Engineer: The target is a carbohydrate deacetylase from Youngiibacter: MRLIVNADDFGVSRAVNLGIIDCFRKGIVTSATIMMNMPQAEDAVILAKEHGLPVGLHLVMTSGFPVSADVPSLVGEDGRFRKRGEQLKGYSLKDVEKEFRSQIEKALMMGLTPTHLDSHHHVHMEPGISDIVGDLAKELMVPVRIHTKDHIPEGLKGIPSPDRMIASFHGENLSPADLEKAIEAASKYETVELMCHPGYLDTFVMENSSYNKERAKELDVLVSEEAREIVKRHGIELISFKDL

The starting binder is a 64-residue minibinder: MTLADIKTEEDLEELVQFMQFRLADGDKPPSKEEIEKKIRELIKQGKTDADKDDVYDYLFKLFF

Computed backbone of the complex, before any changes:
């Protein structure tokens, strides 16, 4: 098994950024995806360059503020993106494309060369949005996140991807044994992505994310000697999206 | 695919894993066991015309 360990939500806060860097330097994290609309996106770009962390883009239309000044179908009266439930029921695909291009442009202007694309709340898997993200991935010449190679949205077909994503690695009771079980369950696939959300905690995360203390638990597992032993024992090759 | 197409435990496991994917994303997602329980309840209630998007919408409203 070739395993990508991707930390989502890079850029959301300083503490999350530092936690992701520690999971890369001391643990099994091999990749991260940056939220370019989040307050600490510039800090994340700087840290990624300093430490050589391979970084893709975590495209966002469901949390925080847009990067574009002109995407009225995506925002409420307060100028924030509508929440996932409401947002996915009525949006303009033109506004989605404009916003995602603005997030990509911001990353490129900061000197980031994205390794791949994924999205917050997996919105790139939605009908119509998948066509937009597929075209953007082709323009950038980068792979995309998928759930499984057995069910690829039409707009993402022919774009390099892992065979399967592990989505079960989360929660307040997470242990190294849960990591091993997740790896074993995915053992029939050659290339696997483990999705994770590690981080240290600061006031921003505690006040603005319902998934807060659990990030510290993921960090503890991902930096543990037991996680490294699991990777070694199973003969896992740790890779990034650059290897696809 | 609809819930009418769930014939085996393997079919159910694949649907549960798909829902884990769609629901698990930095919010407090439900456990695999909670997802499975709710899908079994829908089947028992005769909601056999529900497709993957109908099941997702139900689970999302219930847990979020």
């Amino acid at each position: 098994m070739r395993l990508i360990v991707n930390a989502d939500d890079f850029g959301v806060s300083r503490a999350v950024n530092l936690g992701i860097i520690d999971c890369f330097r001391k643990g099994i994290v091999t990749s991260a995806t940056i939220m370019m609309n989040m307050p600490q996106a510039e800090d994340a770009v700087i840290l990624a360059k300093e430490h050589g962390l391979p970084v893709g883009l975590h495209l966002v239309m469901t949390s925080g503020f847009p990067v574009s000044a002109d995407v009225p179908s995506l925002v409420g009266e307060d100028g924030r993106f509508r929440k996932r439930g409401e947002q996915l029921k009525g949006y303009s695909l033109k506004d989605v494309e404009k916003e995602f291009r603005s997030q990509i442009e911001k990353a490129l202007m900061m000197g980031l060369t994205p390794t791949h694309l994924d999205s917050h709340h997996h919105v790139h898997m939605e009908p119509g949005i998948s066509d937009i993200v597929g075209d953007l991935a082709k323009e950038l010449m980068v792979p995309v996140r998928i759930h499984t190679k057995d069910h690829i949205p039409e707009g993402l077909k022919g774009i390099p991807s892992p065979d399967r994503m592990i989505a079960s690695f989360h929660g307040e009771n997470l242990s190294p044994a849960d990591l091993e079980k997740a790896i074993e369950a995915a053992s029939k696939y050659e290339t696997v992505e483990l999705m994770c959300h590690p981080g240290y905690l600061d006031t921003f995360v505690m006040e603005n994310s319902s998934y807060n203390k659990e990030r510290a638990k993921e960090l503890d597992v991902l930096v543990s000697e037991e996680a490294r032993e699991i990777v070694k024992r199973h003969g896992i090759e740790l890779i990034s999206f650059k290897d696809l | 695919m609809t819930l009418a197409d769930i014939k085996t435990e393997e079919d159910l496991e694949e649907l549960v894993q798909f829902m884990q994917f769609r629901l698990a994303d930095g919010d407090k997602p439900p456990s695999k066991e909670e997802i499975e329980k709710k899908i079994r309840e829908l089947i028992k209630q005769g909601k056999t015309d529900a497709d993957k998007d109908d099941v997702y919408d139900y689970l999302f409203k219930l847990f979020f």

Where do they meet?

Analyst: At a site made mostly of target loops, rich in histidines such as H121, H122, H147 and H170, with charged R84, E126, R164 and E214 alongside. The binder presents its first helix, the following loop and part of its third helix. All structures and binding effects here come from computation, not measurement. Each variant is compared with the reference, the best design so far.

Engineer: What does F to Y at position 60, in the binder's third helix, do?

Analyst: It is predicted to be harmless, with no real gain. Like phenylalanine, tyrosine rests against the target's R84 and G85. Its hydroxyl allows a hydrogen bond to the G85 backbone, but that brings no evident benefit, and the reference stands.

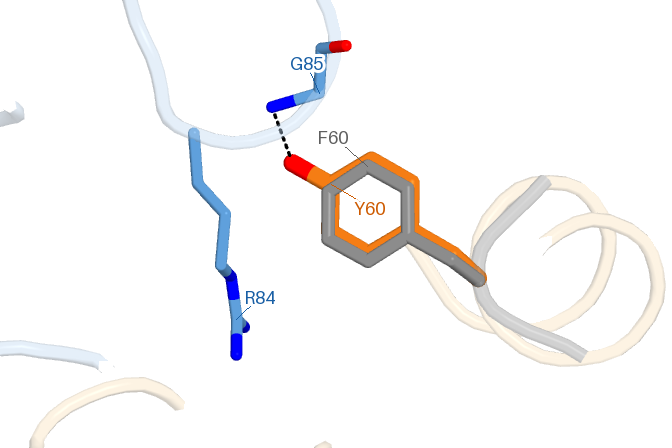
F to Y at binder position 60 beside target R84 and G85, with the old side chain gray, the new one orange and target residues blue. The close-ups each come from a single predicted structure, whose polar contacts are dashed; a bond that most other predictions lack is treated as absent in the text.

Engineer: How about R to N at position 22, in the first helix, with F to E at 60?

Analyst: Predicted affinity decreases sharply, and no reliable binding arrangement emerges. In the reference, R22 forms a salt bridge with the target's E126, which neutral asparagine cannot do. Glutamate also puts a charge where F60 offers nonpolar packing. Either mutation could be responsible, and neither is kept.

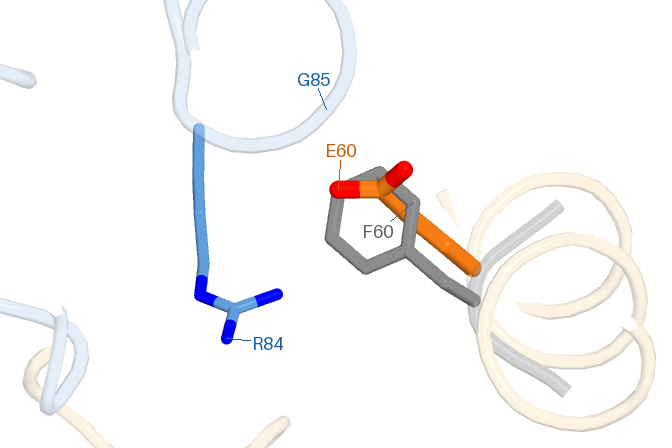
F to E at position 60, with target R84 and G85.

Engineer: And F to I at position 21, in the first helix?

Analyst: That is expected to hurt badly. F21 nestles among the target's H122, M125, H147 and M165, while the isoleucine variant cannot be placed with confidence. A shorter, branched side chain probably cannot fill the space as a flat ring does. F21 stays.

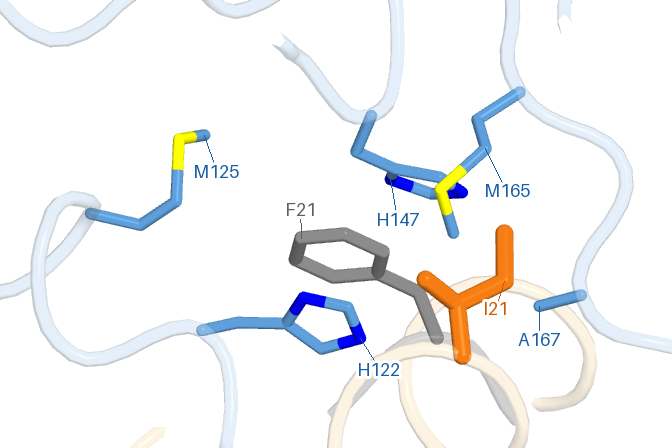
F to I at position 21, laid onto the earlier pose near target H122, M125, H147 and M165.

Engineer: What about F to Q at the same position?

Analyst: It is far inferior by the score, again without a dependable pose. Glutamine is flexible and polar, a poor substitute for a ring among methionines and histidines. Taken with isoleucine, this suggests that the pocket needs aromatic size and shape, so the reference is unchanged.

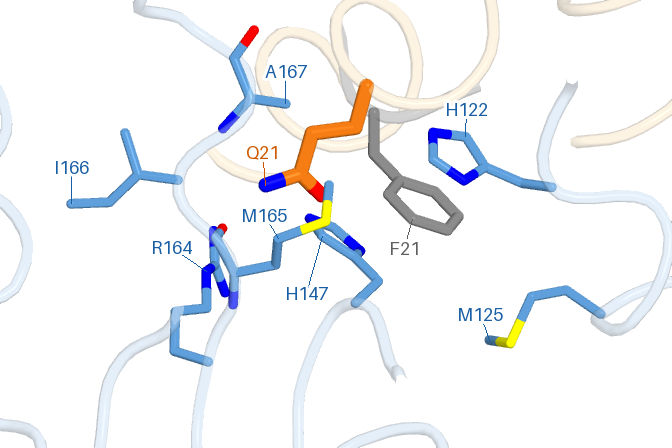
F to Q at position 21, laid onto the earlier pose near target H122, M125, H147 and M165.

Engineer: Suppose Q to W at position 17, in the first helix, comes with Y to E at 56, in the third.

Analyst: The pair is expected to reduce affinity greatly and is dropped. Q17 hydrogen-bonds to the target's R164, whereas Y56 only grazes R84. Bulky tryptophan may crowd the interface, or losing tyrosine may unsettle the binder itself, but the complex is too uncertain to tell.

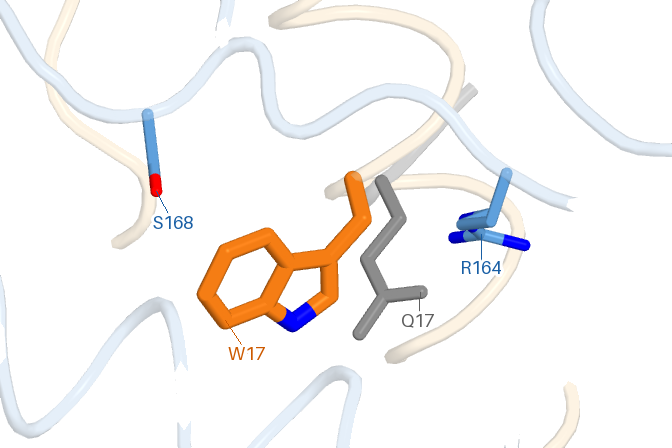
Q to W at position 17, laid onto the earlier pose beside target R164 and S168.

Engineer: In the binder's loop, what comes of D to E at position 25 with P to R at 29?

Analyst: They are predicted to be very harmful, leaving no trustworthy pose. D25 lies against the target's H121 and H122, close to the like-charged D8, and P29 leans on H170. A longer acid may fit poorly, and removing proline may loosen the loop. Their effects cannot be separated here, and both are discarded.

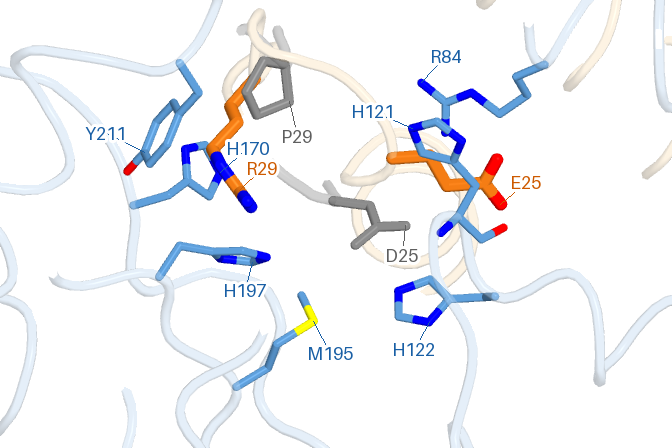
D to E at position 25 and P to R at 29, laid onto the earlier pose near target H121, H122 and H170.

Engineer: What about A to S at position 24, in that loop?

Analyst: Predicted affinity increases. Alanine only brushes the target's A167, H170 and M195. Serine hydrogen-bonds to H122, its backbone bonds to R84, and the neighboring binder residue D25 now packs against M195. A small hydroxyl seems well suited to this polar spot. This variant becomes the reference.

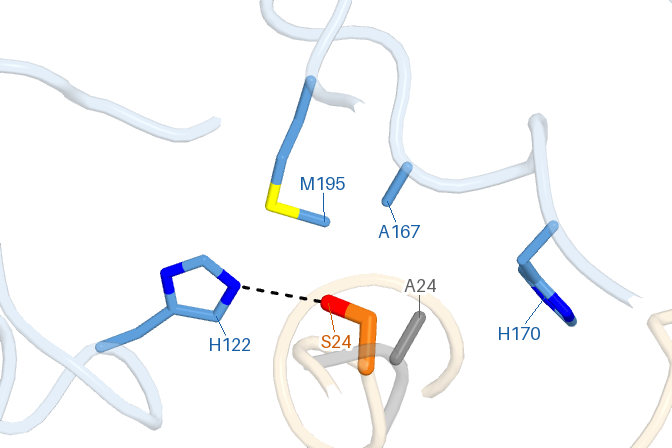
A to S at position 24, with target H122, A167, H170 and M195.

Engineer: How does E to Y at position 14, in the first helix, fare?

Analyst: It is expected to hurt severely. E14 makes a salt bridge with the target's R164, which uncharged tyrosine cannot reproduce, and the variant has no credible docked position. The charge pair likely helps anchor the helix, so E14 remains.

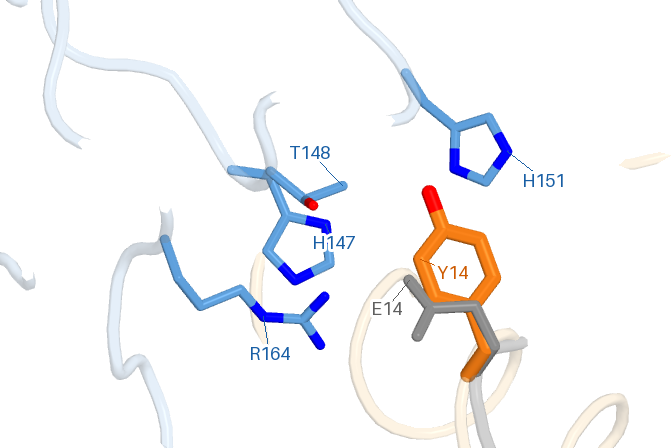
E to Y at position 14, laid onto the earlier pose near target H147, H151 and R164.

Engineer: And F to Y at position 18, in the first helix, together with F to L at 60?

Analyst: This variant is superior by the score and is the new reference. Both residues keep their target partners: H147 for Y18, R84 and G85 for L60. The differences appear in the binder's loop. G26 gains a backbone hydrogen bond to the target's H197 and P29 meets Y211, while S24 loses its bond to R84, and D25 and K28 stop packing on H121 and S210, respectively. A small repositioning may explain the gain, but neither mutation can take sole credit.

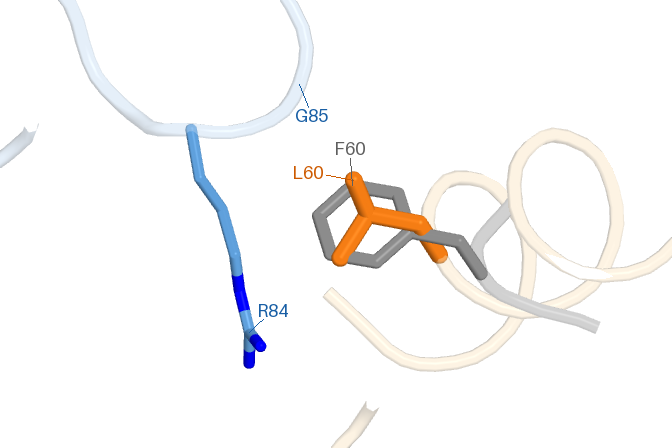
F to L at position 60, with target R84 and G85.

Engineer: What does R to H at position 22 give?

Analyst: A large decrease in predicted affinity, with no convincing pose. Histidine is shorter than arginine and mostly neutral, so it is unlikely to preserve the salt bridge to the target's E126. The earlier asparagine variant fits that reading, though it carries another mutation. R22 is retained.

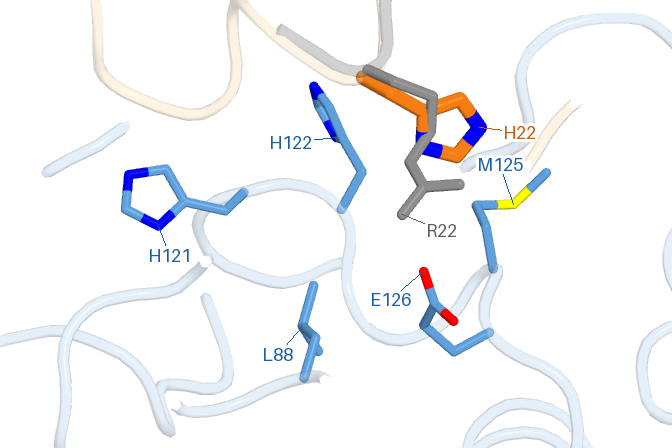
R to H at position 22, laid onto the earlier pose near target H122, M125 and E126.

Engineer: What about D to E at position 25 on its own?

Analyst: It is expected to reduce affinity strongly and is not kept. Like aspartate in this reference, glutamate hydrogen-bonds to the target's H58 and H197 and sits near the negative D8 and D9. It adds contact with H121, and the binder's K28 returns to S210, but G26 loses its bond to H197 and D27 its packing on H121. The longer acid probably displaces the loop without relieving the repulsion.

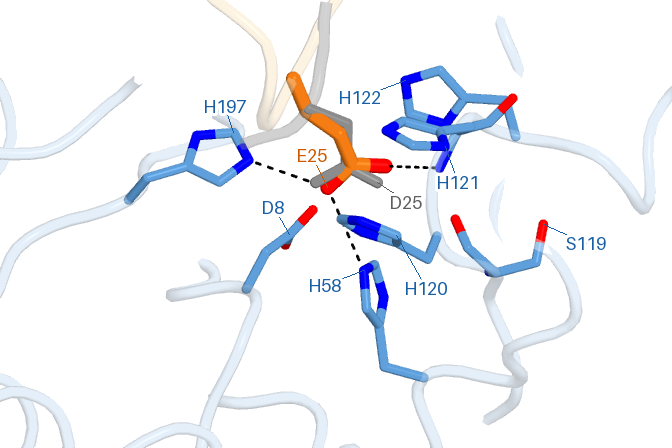
D to E at position 25, with target D8, H58, H121, H122 and H197.

Engineer: Take Q to R at position 17 with D to A at 57, in the third helix.

Analyst: Predicted affinity is essentially unchanged, and so is the reference. R17 gains a backbone hydrogen bond with the target's H147, but replaces glutamine's bond to R164 with a meeting of positive charges. A57 gives up only a faint touch on K89. In the binder's loop, D25 regains packing on H121, while S24 and G26 lose their bonds to H122 and H197. Gains and losses may cancel.

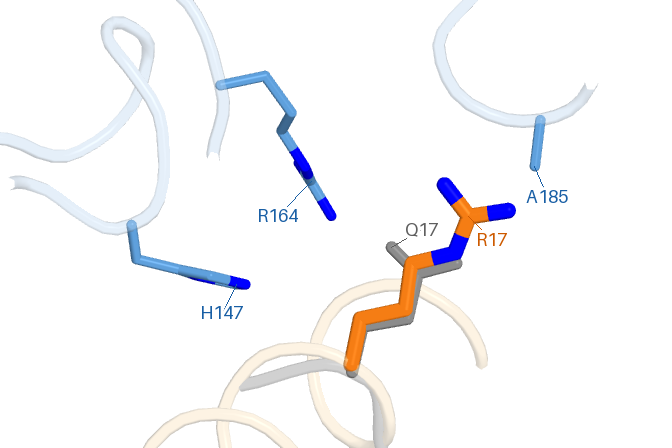
Q to R at position 17, with target H147, R164 and A185.

Engineer: And D to G at position 25?

Analyst: That is predicted to be helpful. Glycine gives up aspartate's hydrogen bonds and packing, making a backbone bond to the target's H120 instead, and removes the negative charge beside D8 and D9. The binder's F21 now also reaches R145 and A167, and S24 recovers its backbone bond to R84. Less repulsion and less bulk plausibly let the binder settle closer, which also fits the glutamate result. The reference now carries G25.

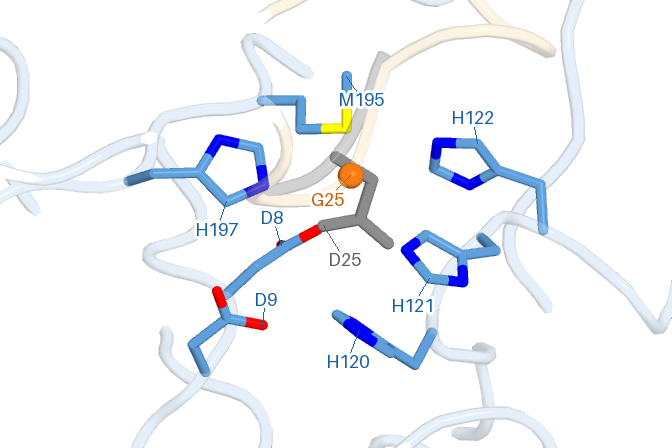
D to G at position 25, with target D8, D9, H120, H121, H122 and H197.

Engineer: What happens with S to D at position 24 and F to I at 64, the binder's C-terminus?

Analyst: The variant is much inferior by the score, so it is set aside. D24 keeps serine's bonds to the target's R84 and H122, and I64 still lies against R84. Elsewhere, the binder's D27 loses its salt bridge to R84, G26 its bond to H197, and F21 its contact with R145. A new negative charge may disturb the loop, but the smaller residue at 64 could also contribute.

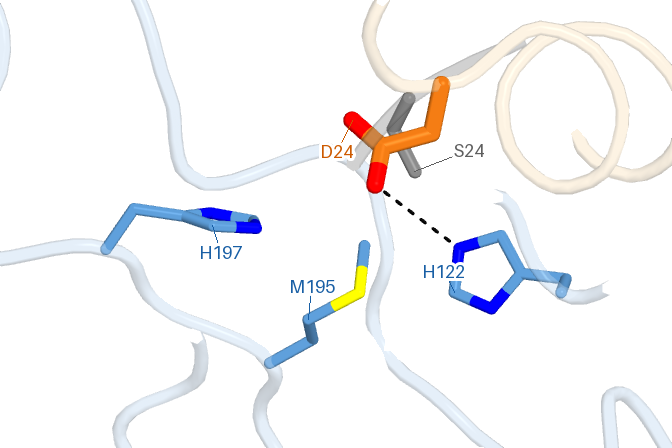
S to D at position 24, with target H122, M195 and H197.

Engineer: How about L to Y at position 23, at the end of the first helix?

Analyst: It is predicted to be highly harmful, and the binder's placement becomes uncertain. L23 engages the target's R84 through a backbone hydrogen bond, which tyrosine could also make, so the contacts do not explain this. The larger ring might disrupt local packing. L23 stays.

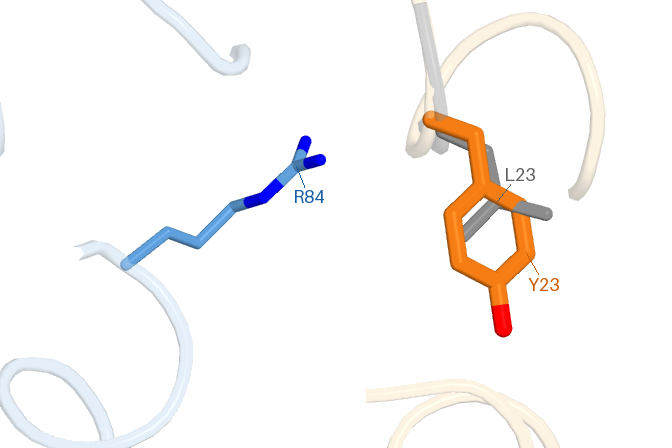
L to Y at position 23, laid onto the earlier pose beside target R84.

Engineer: And K to L at position 52 with D to N at 53, both in the third helix?

Analyst: Together they are expected to enhance affinity, and both enter the reference. L52 packs against the target's H151 in place of lysine's hydrogen bond, and N53 rests on P127, which aspartate scarcely reaches. The binder's G26 also gains a backbone bond to R215. Uncharged side chains may sit more comfortably on these rings, though their separate contributions are unknown.

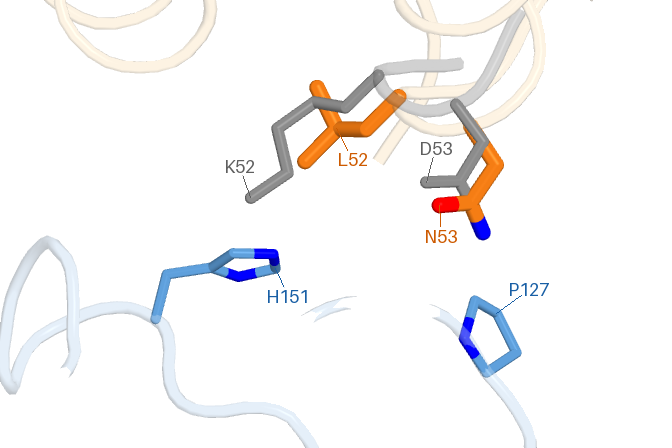
K to L at position 52 and D to N at 53, with target P127 and H151.

Engineer: Which design comes out best overall?

Analyst: That one, with Y18, S24, G25, L52, N53 and L60. It is far superior to the start by the score, and its interface is predicted with confidence. Its sequence is: MTLADIKTEEDLEELVQYMQFRLSGGDKPPSKEEIEKKIRELIKQGKTDADLNDVYDYLLKLFF

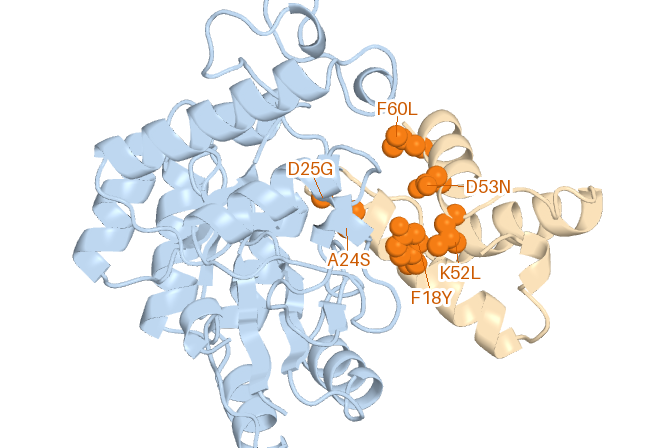
The whole final complex, with the target pale blue, the binder pale orange and side chains that differ from the start as orange spheres.

Engineer: So what does this target want from a binder?

Analyst: The predictions favor a first helix with an aromatic F21 among the target's H122, M125, H147 and M165, supported by charge pairs: binder E14 with target R164, and binder R22 with target E126. They favor a compact loop, with a small hydroxyl at 24 and glycine at 25. In that loop, G26 offers its backbone, D27 and K28 pair with the target's R84 and E214, and P29 packs on H170 and Y211.

The third helix appears more tolerant. Phenylalanine, tyrosine or leucine can serve at 60, with leucine seen only alongside Y18, and uncharged residues are favored at 52 and 53 as a pair. The predictions argue against replacing the ring at 21, breaking the salt bridges at 14 and 22, putting tyrosine at 23, or pushing an acidic side chain from 25 toward the target's D8 and D9.